The target was a DUF1659 domain-containing protein from Bacillota, or possibly one domain of it.

Target sequence: MPVNAVALNSKLKFQFDGGIDENGKIVTKTKTYSKVKPTATNDDVYAVATSMASMQMLPLVSVRKIEEVELTQE

Starting antibody Fv, numbered sequentially along each chain: VH: EVQLVESGGGVVQPGGSLRLSCAASGFTVLLHLMHWVRQAPGKGLEWVSVILPLTDEAYYADSVKGRFSISRDDSKNSLYLQMNSLRTEDTALYYCAKPGFVENRSTGYYYAYLDVWGQGTTVTVSS VL: QSVLTQPPSASGTPGQRVTISCSGSSSNTGFKAVNWYQQLPGTAPKLLIYSNNKRASGVPDRFSGSKSGTSASLAISGLQSEDEADYYCAASLDGGSFVFGGGTKLTVL

Folding the sequences together gives this model.
């Protein structure tokens, strides 16, 4: 009995370097975009994500794609 | 070749509405940040709005926030600006623009510039 | 509020070198990159310089840009009559918006 996997909308989570606070602790700024269409390739998603990073004045540290998959059987 | 063609400008009375269109060719609007910029007669350039790729999230200049709405139709590869509650100070030539960006991987900085512009469409708000 | 200040006008004669300044206020967050646009009479703006000093495709070498701190400059050497236009500096801001300078009308005498 085959199980079908249906991709749901993805999230893109950006982390930016916020420098160091007054106590010497590393500060990060996080920006998350929801409802990213699940059908884009990782190359296309990364290309889009780096252009979206241009909207922030802080240096980009990382970009993560968070995927959700619904499992069904029919 | 990348091209942008605006349309939908016209003359309206204060309080009226107008919908601008920007037809794109040579690239896919869904995969790009897209901007509206305007220029009042005899004045400089003013940024109006941006829409993000893939998410439909949008941002606006304070002068138009709550009155203007940017959108796109992926099937027509087109960008739109719905303008409501128009005021005489909204009188301008309206451009759509496609950005480029500079990537500096050694520092992690990214920043944008407005690369390709359409020829604009004129909006006149007068009694 | 972020502001880019340009002189309202500039002039030169053919063959001369002209510079146009673009200053950010000290209260701004500081601009990482300044772009320059040329607007010929009756036409749309055209990208001239991006990333402070990089020429857009098809832009002649006589156009050059520089940036130091919060100040940027566009230089036009070997001035020609077709350079008569409005010139705008611009920068992207946090949140994805842009700020434009007020523009400089260049007259070629």
């Amino acid at each position: 009995m085959p199980v079908n996997a249906v991709a749901l909308n993805s999230k893109l989570k950006f982390q930016f370097d916020g420098g160091i606070d007054e106590n010497g602790k590393i500060v990060t700024k996080t920006k998350t975009y929801s409802k990213v269409k699940p059908t884009a390739t990782n190359d296309d998603v990364y290309a889009v994500a780096t252009s979206m990073a241009s909207m922030q004045m802080l240096p980009l540290v990382s970009v993560r794609k968070i995927e959700e998959v619904e499992l069904t059987q029919e | 070749e990348v091209q942008l063609v605006e349309s939908g400008g016209g003359v309206v009375q204060p309080g009226g509405s107008l919908r601008l269109s920007c037809a794109a060719s040579g690239f896919t609007v869904l995969l790009h940040l897209m901007h509206w910029v305007r220029q009042a007669p005899g004045k400089g350039l003013e940024w109006v709005s941006v829409i993000l790729p893939l998410t439909d999230e949008a941002y606006y200049a304070d002068s138009v926030k709550g009155r203007f709405s940017i959108s796109r139709d992926d099937s027509k590869n087109s960008l739109y600006l719905q303008m409501n509650s128009l005021r005489t100070e909204d009188t301008a030539l309206y451009y759509c623009a496609k950005p480029g960006f500079v990537e500096n991987r050694s520092t992690g900085y990214y920043y944008a510039y407005l690369d390709v512009w359409g020829q604009g469409t004129t909006v006149t708000v007068s009694s | 509020q972020s502001v880019l200040t340009q002189p309202p006008s500039a002039s030169g004669t053919p063959g001369q070198r002209v510079t146009i300044s673009c200053s950010g206020s000290s209260s701004n967050t500081g601009f990482k990159a300044v772009n320059w646009y040329q607007q010929l009479p009756g036409t749309a703006p055209k990208l001239l310089i991006y990333s402070n000093n990089k020429r857009a495709s098809g832009v002649p070498d006589r156009f050059s840009g520089s940036k130091s701190g919060t100040s940027a400059s566009l230089a036009i050497s070997g001035l020609q009559s077709e350079d008569e236009a409005d010139y705008y500096c611009a920068a992207s801001l946090d949140g994805g918006s842009f700020v434009f300078g007020g523009g400089t009308k260049l007259t070629v005498l």

All structures and binding outcomes described here came from computation, not from experimental measurement.

The first mutant carried VH Tyr111Trp in CDR-H3, where the tyrosine only grazed target Ser54. Computed binding was essentially unchanged, and the starting design remained the incumbent, the best design so far. The tryptophan made no lasting contact with the target, so its larger ring apparently had little to offer.

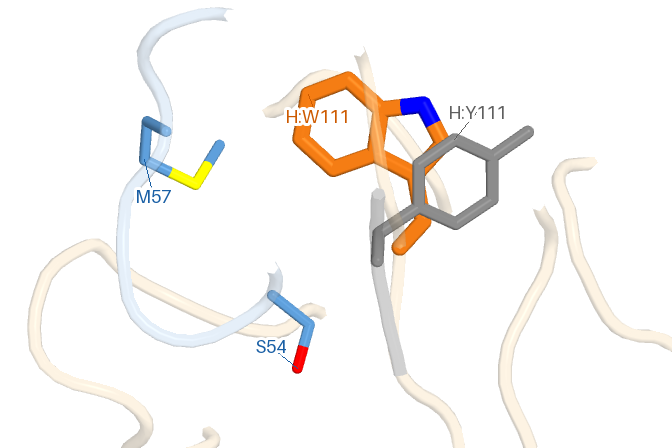
VH Tyr111Trp near target Ser54 and Met57, with the old side chain in gray, the new one in orange and target residues in blue. The close-ups each come from a single predicted structure, whose polar contacts are dashed; the text goes by what most predictions agree on, which may be fewer bonds.

VH Thr55Leu in CDR-H2 was combined with VH Phe101His in CDR-H3. The threonine had brushed target Ser34, Lys35 and Val36, while the phenylalanine lay against target Ser51 and Ser54. Computed binding went up, and both mutations were carried forward. Leu55 packed against target Tyr33, Lys35 and Val36, and His101 met target Ser51 and hydrogen-bonded to target Thr50. A larger nonpolar side chain plausibly suited the loop, and a polar ring the hydroxyl-bearing helix, but their contributions could not be separated.

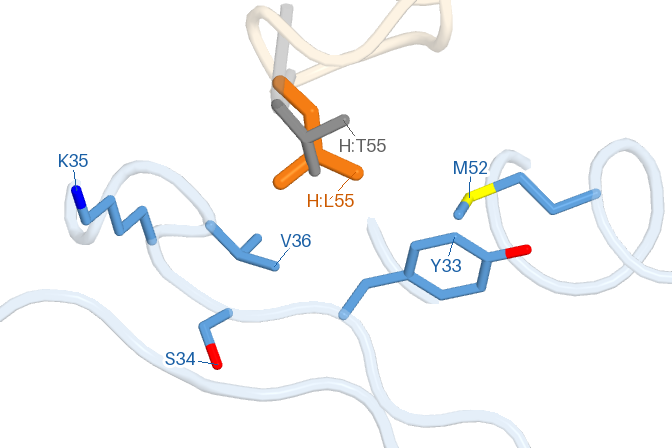
VH Thr55Leu beside target Tyr33, Ser34, Lys35, Val36 and Met52.

VH Tyr109Met replaced a CDR-H3 ring that rested on target Met57, Leu58 and Pro59. This mutant was expected to be a stronger binder and became the incumbent. Methionine touched the same residues, while VL Lys32 lost target Met57. The contacts did not explain the gain, although a flexible chain may have fitted this nonpolar loop better than a rigid ring.

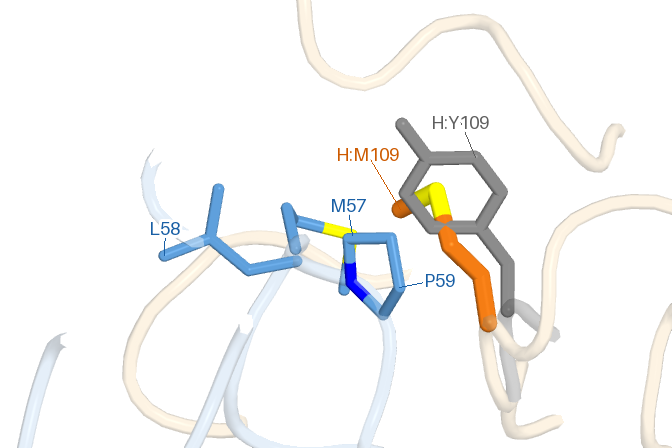
VH Tyr109Met with target Met57, Leu58 and Pro59.

Next, VH Tyr110Phe removed the hydroxyl from a ring in contact with target Thr50, Ala53, Ser54 and Leu60. Computed binding held about level, and tyrosine was retained. Phenylalanine kept all those partners, although VH Met109 lost target Leu58, suggesting that the hydroxyl mattered little.

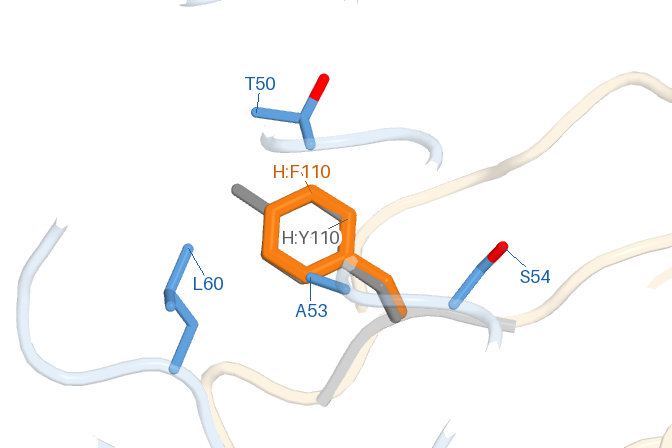
VH Tyr110Phe among target Thr50, Ala53, Ser54 and Leu60.

The same tyrosine was enlarged by VH Tyr110Trp, alongside VL Gly96Trp in CDR-L3, where the glycine scarcely reached target Met55. Computed binding went down sharply, and the pair was discarded. No reliable arrangement of the complex emerged. Either bulky ring might have crowded the interface, but neither could be singled out.

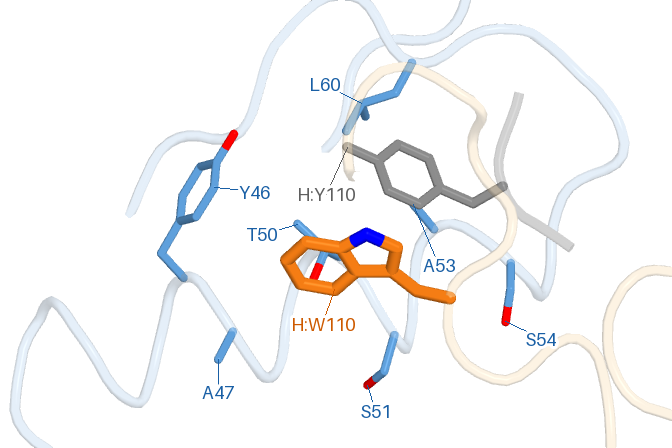
VH Tyr110Trp laid onto the earlier design's pose, near target Thr50, Ala53, Ser54 and Leu60.

VH Pro53Asn altered a CDR-H2 proline seated against Val48 and Met52 of the target helix. The mutant was expected to be a much weaker binder and was set aside. Asparagine made no steady contact, and despite gains elsewhere, VH Leu30, Leu31 and Leu52 lost target Lys37, Val48 and Tyr33, respectively. Proline probably supplied both a nonpolar surface and a backbone constraint that positioned its neighbours.

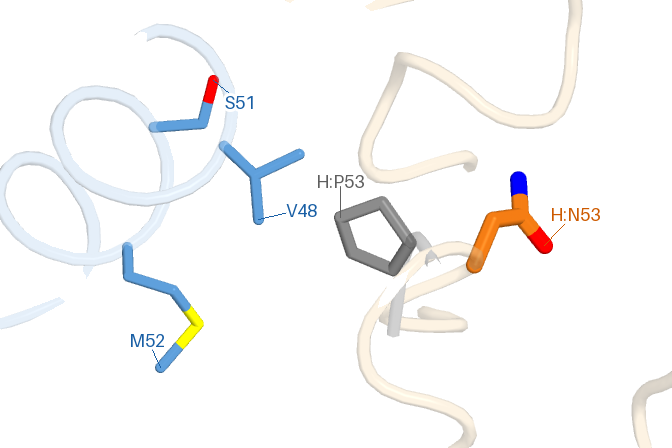
VH Pro53Asn near target Val48, Ser51 and Met52.

VL Gly96Trp was then tested alone, again replacing the glycine at the edge of target Met55. Computed binding fell steeply, leaving the incumbent in place. The tryptophan reached target Met52, Met55 and Gln56, but VH Leu31, Leu52 and Pro53 lost target Val48, Met55 and Met52, respectively. In this background, the ring seemed to gain its contacts at the expense of VH packing.

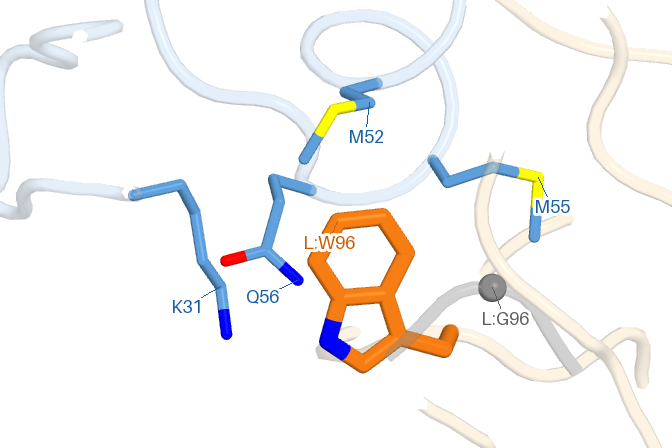
VL Gly96Trp with target Lys31, Met52, Met55 and Gln56.

In CDR-H1, VH Leu33Tyr exchanged a leucine that lay against target Ser51 and Met55. A much weaker binder was expected, and the leucine stayed. The complex could not be modelled with confidence, perhaps because the space beside the helix was too tight for a long, rigid side chain.

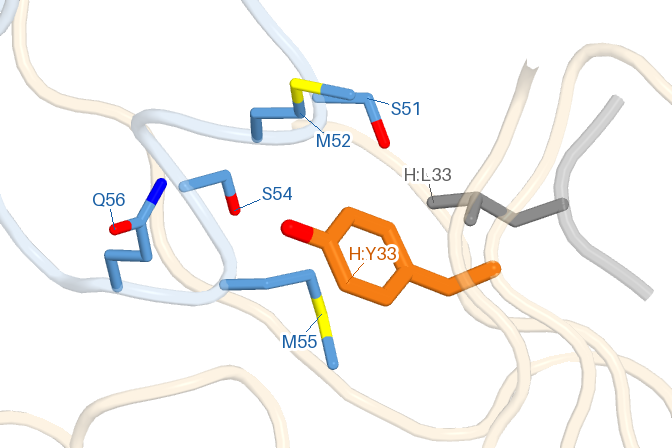
VH Leu33Tyr near target Ser51, Met52, Ser54, Met55 and Gln56.

Another mutant paired VH Leu31Lys with VH Leu54Trp. Leu31 had touched target Asp44 and Val48, while Leu54 lay among target Val36, Ala40 and Val48 and formed a backbone hydrogen bond with target Lys37. Computed binding went down substantially, and neither mutation was kept. Lys31 made a salt bridge with Asp44 but left Val48. Trp54 spread over target Lys37, Thr39, Ala40, Asp44 and Val48, losing Val36 and the backbone bond. The new charge pair apparently could not offset the disturbed fit.

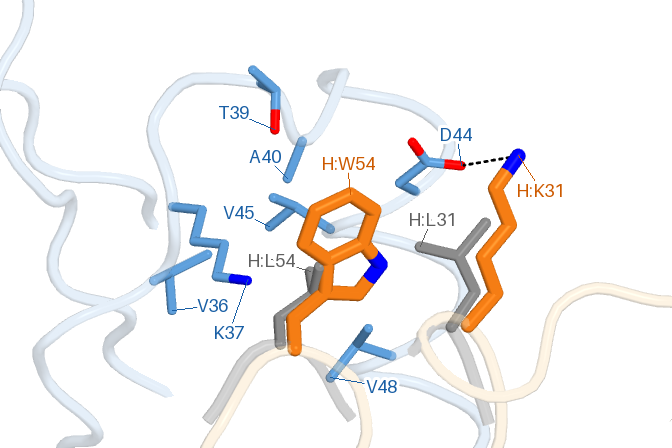
VH Leu54Trp and Leu31Lys with target Val36, Lys37, Ala40, Asp44 and Val48.

VH Glu57Ser shortened a CDR-H2 side chain lying against target Tyr33, and the accompanying VH Gly108Ala changed a CDR-H3 residue whose backbone hydrogen-bonded to that of target Leu60. This mutant was expected to bind far more weakly and was dropped. It yielded no dependable model of the complex. Lost packing on Tyr33 was one possible cause, but the pairing left the question open.

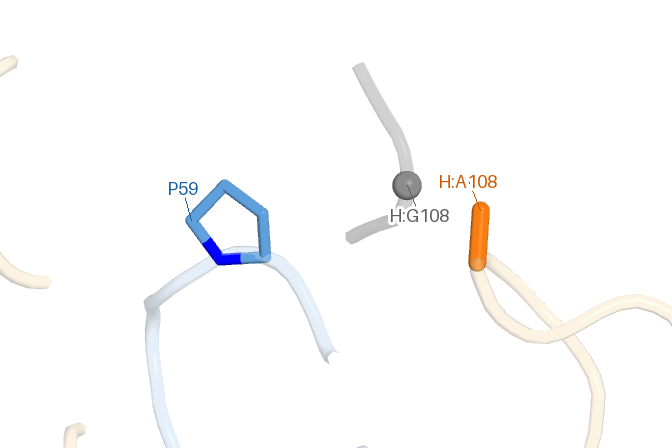
VH Gly108Ala laid onto the earlier design's pose, beside target Pro59.

The glutamate next to target Tyr33 was also replaced in VH Glu57Tyr, this time with VH Thr107Leu, at a threonine that just reached target Pro59. Computed binding dropped heavily, so the incumbent stood. Again the antibody could not be placed reliably. Glu57 was the common factor in this mutant and the previous one, which suggested, without establishing, that it mattered.

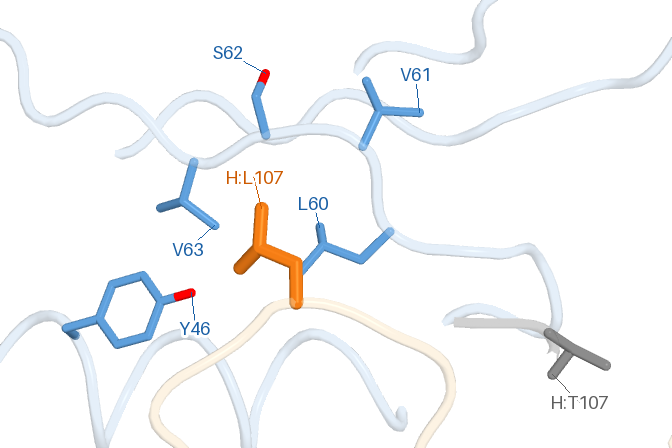
VH Thr107Leu laid onto the earlier design's pose, near target Tyr46, Leu60, Val61, Ser62 and Val63.

VH Leu30Phe and Pro53Asp together replaced a CDR-H1 leucine resting on target Lys37 and the proline against target Val48 and Met52. Computed binding went down markedly, and both were rejected. Neither new residue held a contact, and the backbone bond between VH Leu54 and target Lys37 disappeared. Like asparagine, aspartate was probably ill suited to the proline's nonpolar site, though Phe30 may have contributed.

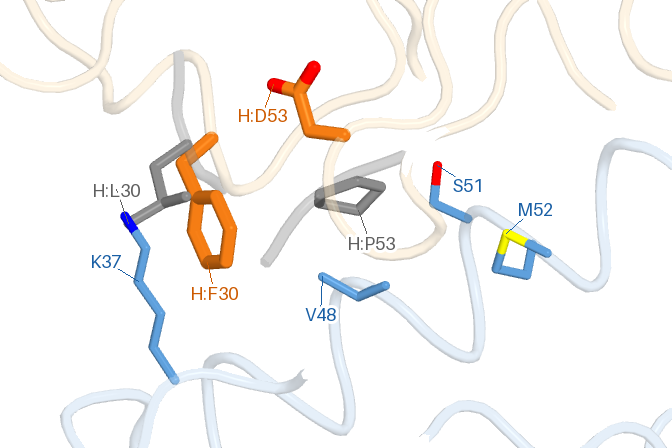
VH Pro53Asp and Leu30Phe near target Lys37, Val48, Ser51 and Met52.

With VH Tyr110Ile, a branched aliphatic side chain replaced the ring over target Thr50, Ala53, Ser54 and Leu60. The mutant was expected to be a weaker binder and was not adopted. Isoleucine retained the other partners but lost Ala53. Since phenylalanine had been tolerated, a flat six-membered ring seemed to cover this surface better.

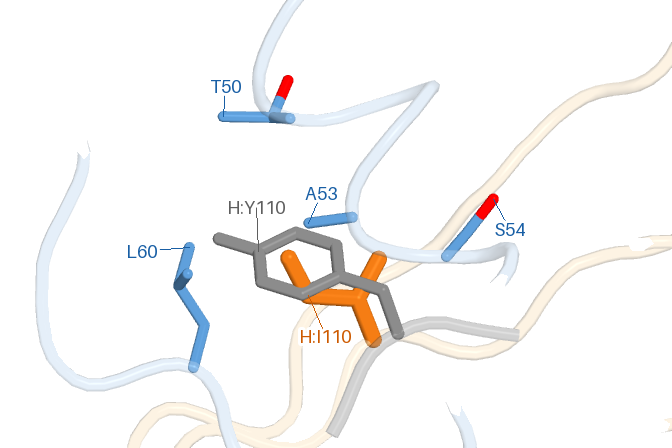
VH Tyr110Ile among target Thr50, Ala53, Ser54 and Leu60.

VH Gly108Arg added a long, charged side chain at the residue bonded to the backbone of target Leu60. Computed binding barely moved, and the glycine was kept. Arginine preserved that bond, touched target Pro59 and formed a salt bridge with target Asp17. The cost of desolvating and ordering it may have cancelled these gains. Its acceptance also made Gly108Ala a less likely cause of the earlier decline.

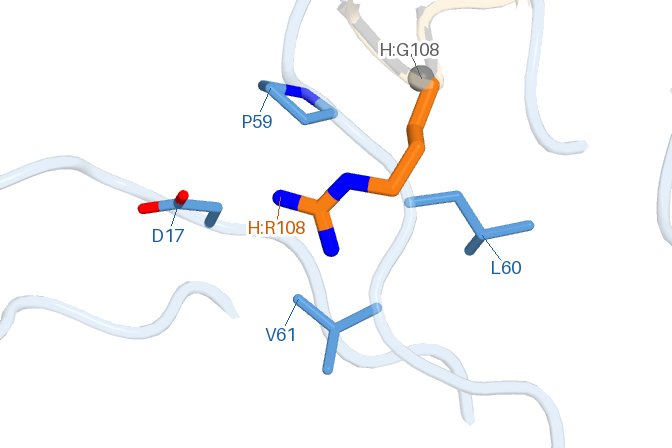
VH Gly108Arg with target Asp17, Pro59, Leu60 and Val61.

VH Gly100Asn concerned a CDR-H3 glycine with no persistent target contact. The mutant was expected to bind about as well as the incumbent, which was retained. Asparagine likewise stayed clear of the target. VH Met109 lost target Met57 and Leu58 while VL Lys32 gained target Gln56 and Met57, in what appeared to be an even exchange.

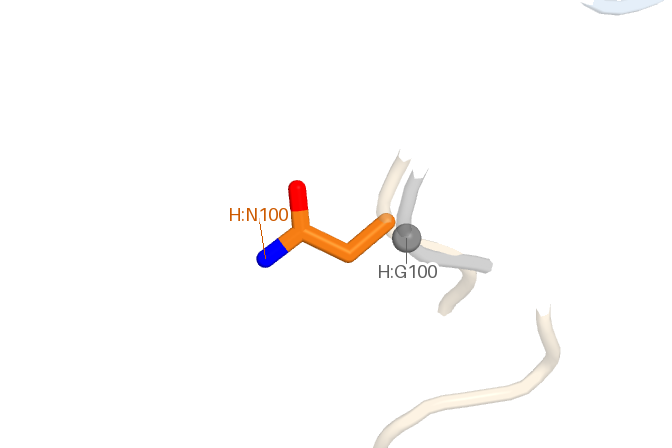
VH Gly100Asn, with no target residue close enough to be drawn.

VH Leu54Tyr, on its own, changed the leucine that sat among target Val36, Ala40 and Val48 and bonded to the backbone of target Lys37. Computed binding went down a long way, and leucine remained. Tyrosine touched Lys37, Ala40 and Val48 but, like tryptophan, forfeited Val36 and the backbone bond. An aromatic ring was probably too large to let the two backbones meet.

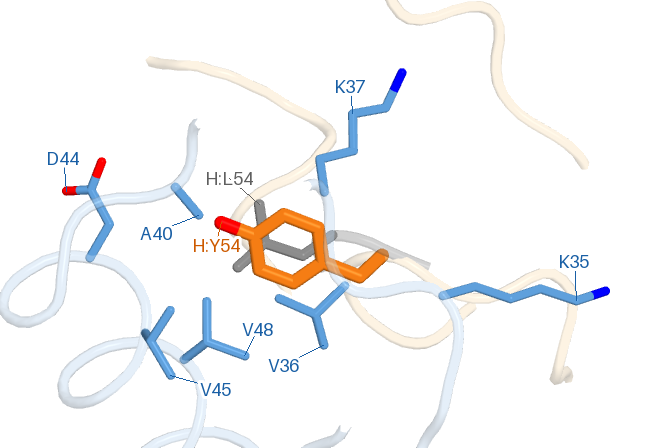
VH Leu54Tyr near target Val36, Lys37, Ala40, Asp44 and Val48.

VL Asp94Glu was combined with VL Gly96Trp in CDR-L3. The aspartate had packed against target Met57 and hydrogen-bonded to its backbone, while the glycine lay at the fringe of target Met55. This mutant was expected to be a stronger binder and became the incumbent. Glu94 kept the packing without the hydrogen bond, and Trp96 contacted target Tyr33, Met52, Met55 and Gln56. VH Leu33, Leu52 and Tyr59 gave up Met55, but VH Leu31 and Pro53 kept their hold on the helix. Because Trp96 alone had lowered computed binding, Glu94 may have let the loop seat the ring differently, although it was never tested by itself.

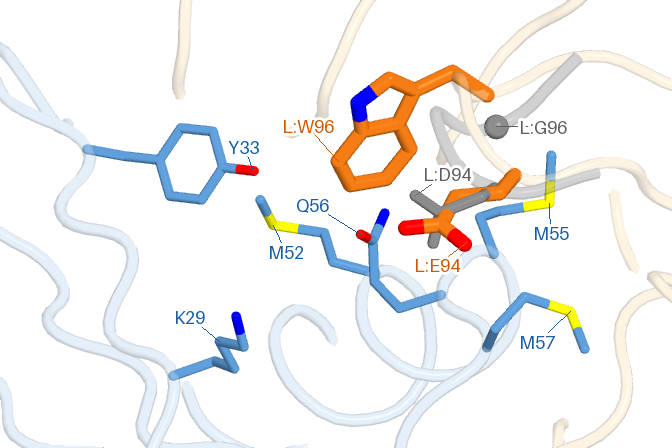
VL Asp94Glu and Gly96Trp with target Lys29, Tyr33, Met52, Met55, Gln56 and Met57.

VH Leu52Phe and VL Ser92Arg enlarged residues that touched target Tyr33 and Met55, respectively. Computed binding fell considerably, and the incumbent was unchanged. Phe52 moved from Tyr33 to target Met52, while Arg92 contacted target Met55 and Met57 and hydrogen-bonded to the Met55 backbone. VH Pro53 lost Met52, and target Lys37 lost its backbone bond with VH Leu54 and its salt bridge with VH Asp56. Added bulk from either mutation may have displaced CDR-H2.

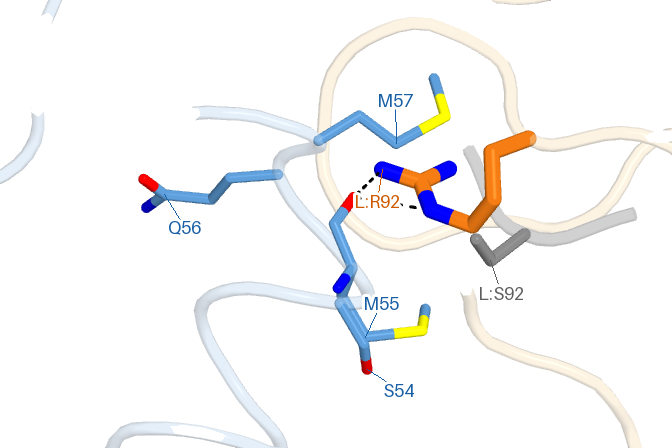
VL Ser92Arg beside target Ser54, Met55, Gln56 and Met57.

The best design overall carried VH Thr55Leu, Phe101His and Tyr109Met with VL Asp94Glu and Gly96Trp. It was expected to be a much stronger binder than the starting Fv, and its interface was modelled with confidence.

Final sequence: VH: EVQLVESGGGVVQPGGSLRLSCAASGFTVLLHLMHWVRQAPGKGLEWVSVILPLLDEAYYADSVKGRFSISRDDSKNSLYLQMNSLRTEDTALYYCAKPGHVENRSTGMYYAYLDVWGQGTTVTVSS VL: QSVLTQPPSASGTPGQRVTISCSGSSSNTGFKAVNWYQQLPGTAPKLLIYSNNKRASGVPDRFSGSKSGTSASLAISGLQSEDEADYYCAASLEGWSFVFGGGTKLTVL

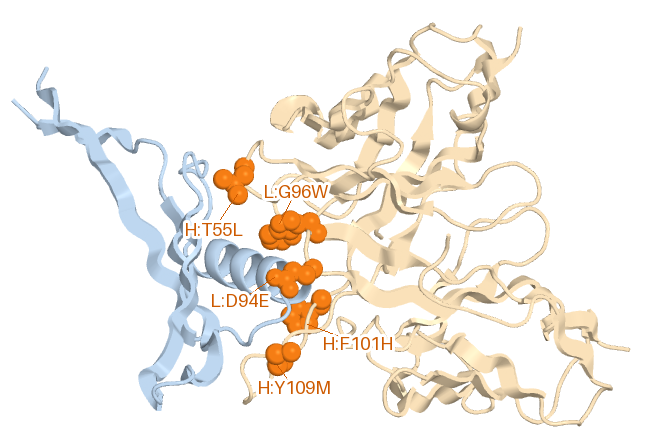
The final complex, with the target in pale blue, the binder in pale orange and side chains that differ from the start as orange spheres.

Overall, the predictions favored closely fitted, largely nonpolar coverage of the target helix from Asp44 to Met55 and its flanking loops. Towards target Tyr33, Val36, Lys37 and Val48, they favored leucines at VH 31, 52, 54 and 55, proline at VH 53 and an intact backbone bond to Lys37, with VH Asp56 providing a salt bridge and VH Glu57 probably worth keeping. Further along, they favored leucine at VH 33 against target Ser51, tyrosine or phenylalanine at VH 110 over target Thr50, Ala53, Ser54 and Leu60, and methionine at VH 109 against target Pro59, beside the backbone bond from VH 108. VH His101 arrived with Leu55 but held no steady contact in the final model. Tryptophan at VL 96, covering target Met52 and Met55, was favored only in company with VL Glu94.

The predictions argued against large aromatic side chains at VH 33 and 54, polar replacements for VH Pro53 and loss of the ring at VH 110. They gave no reason to pursue new salt bridges for their own sake, or extra contacts that came at the cost of CDR-H2's fit against the target.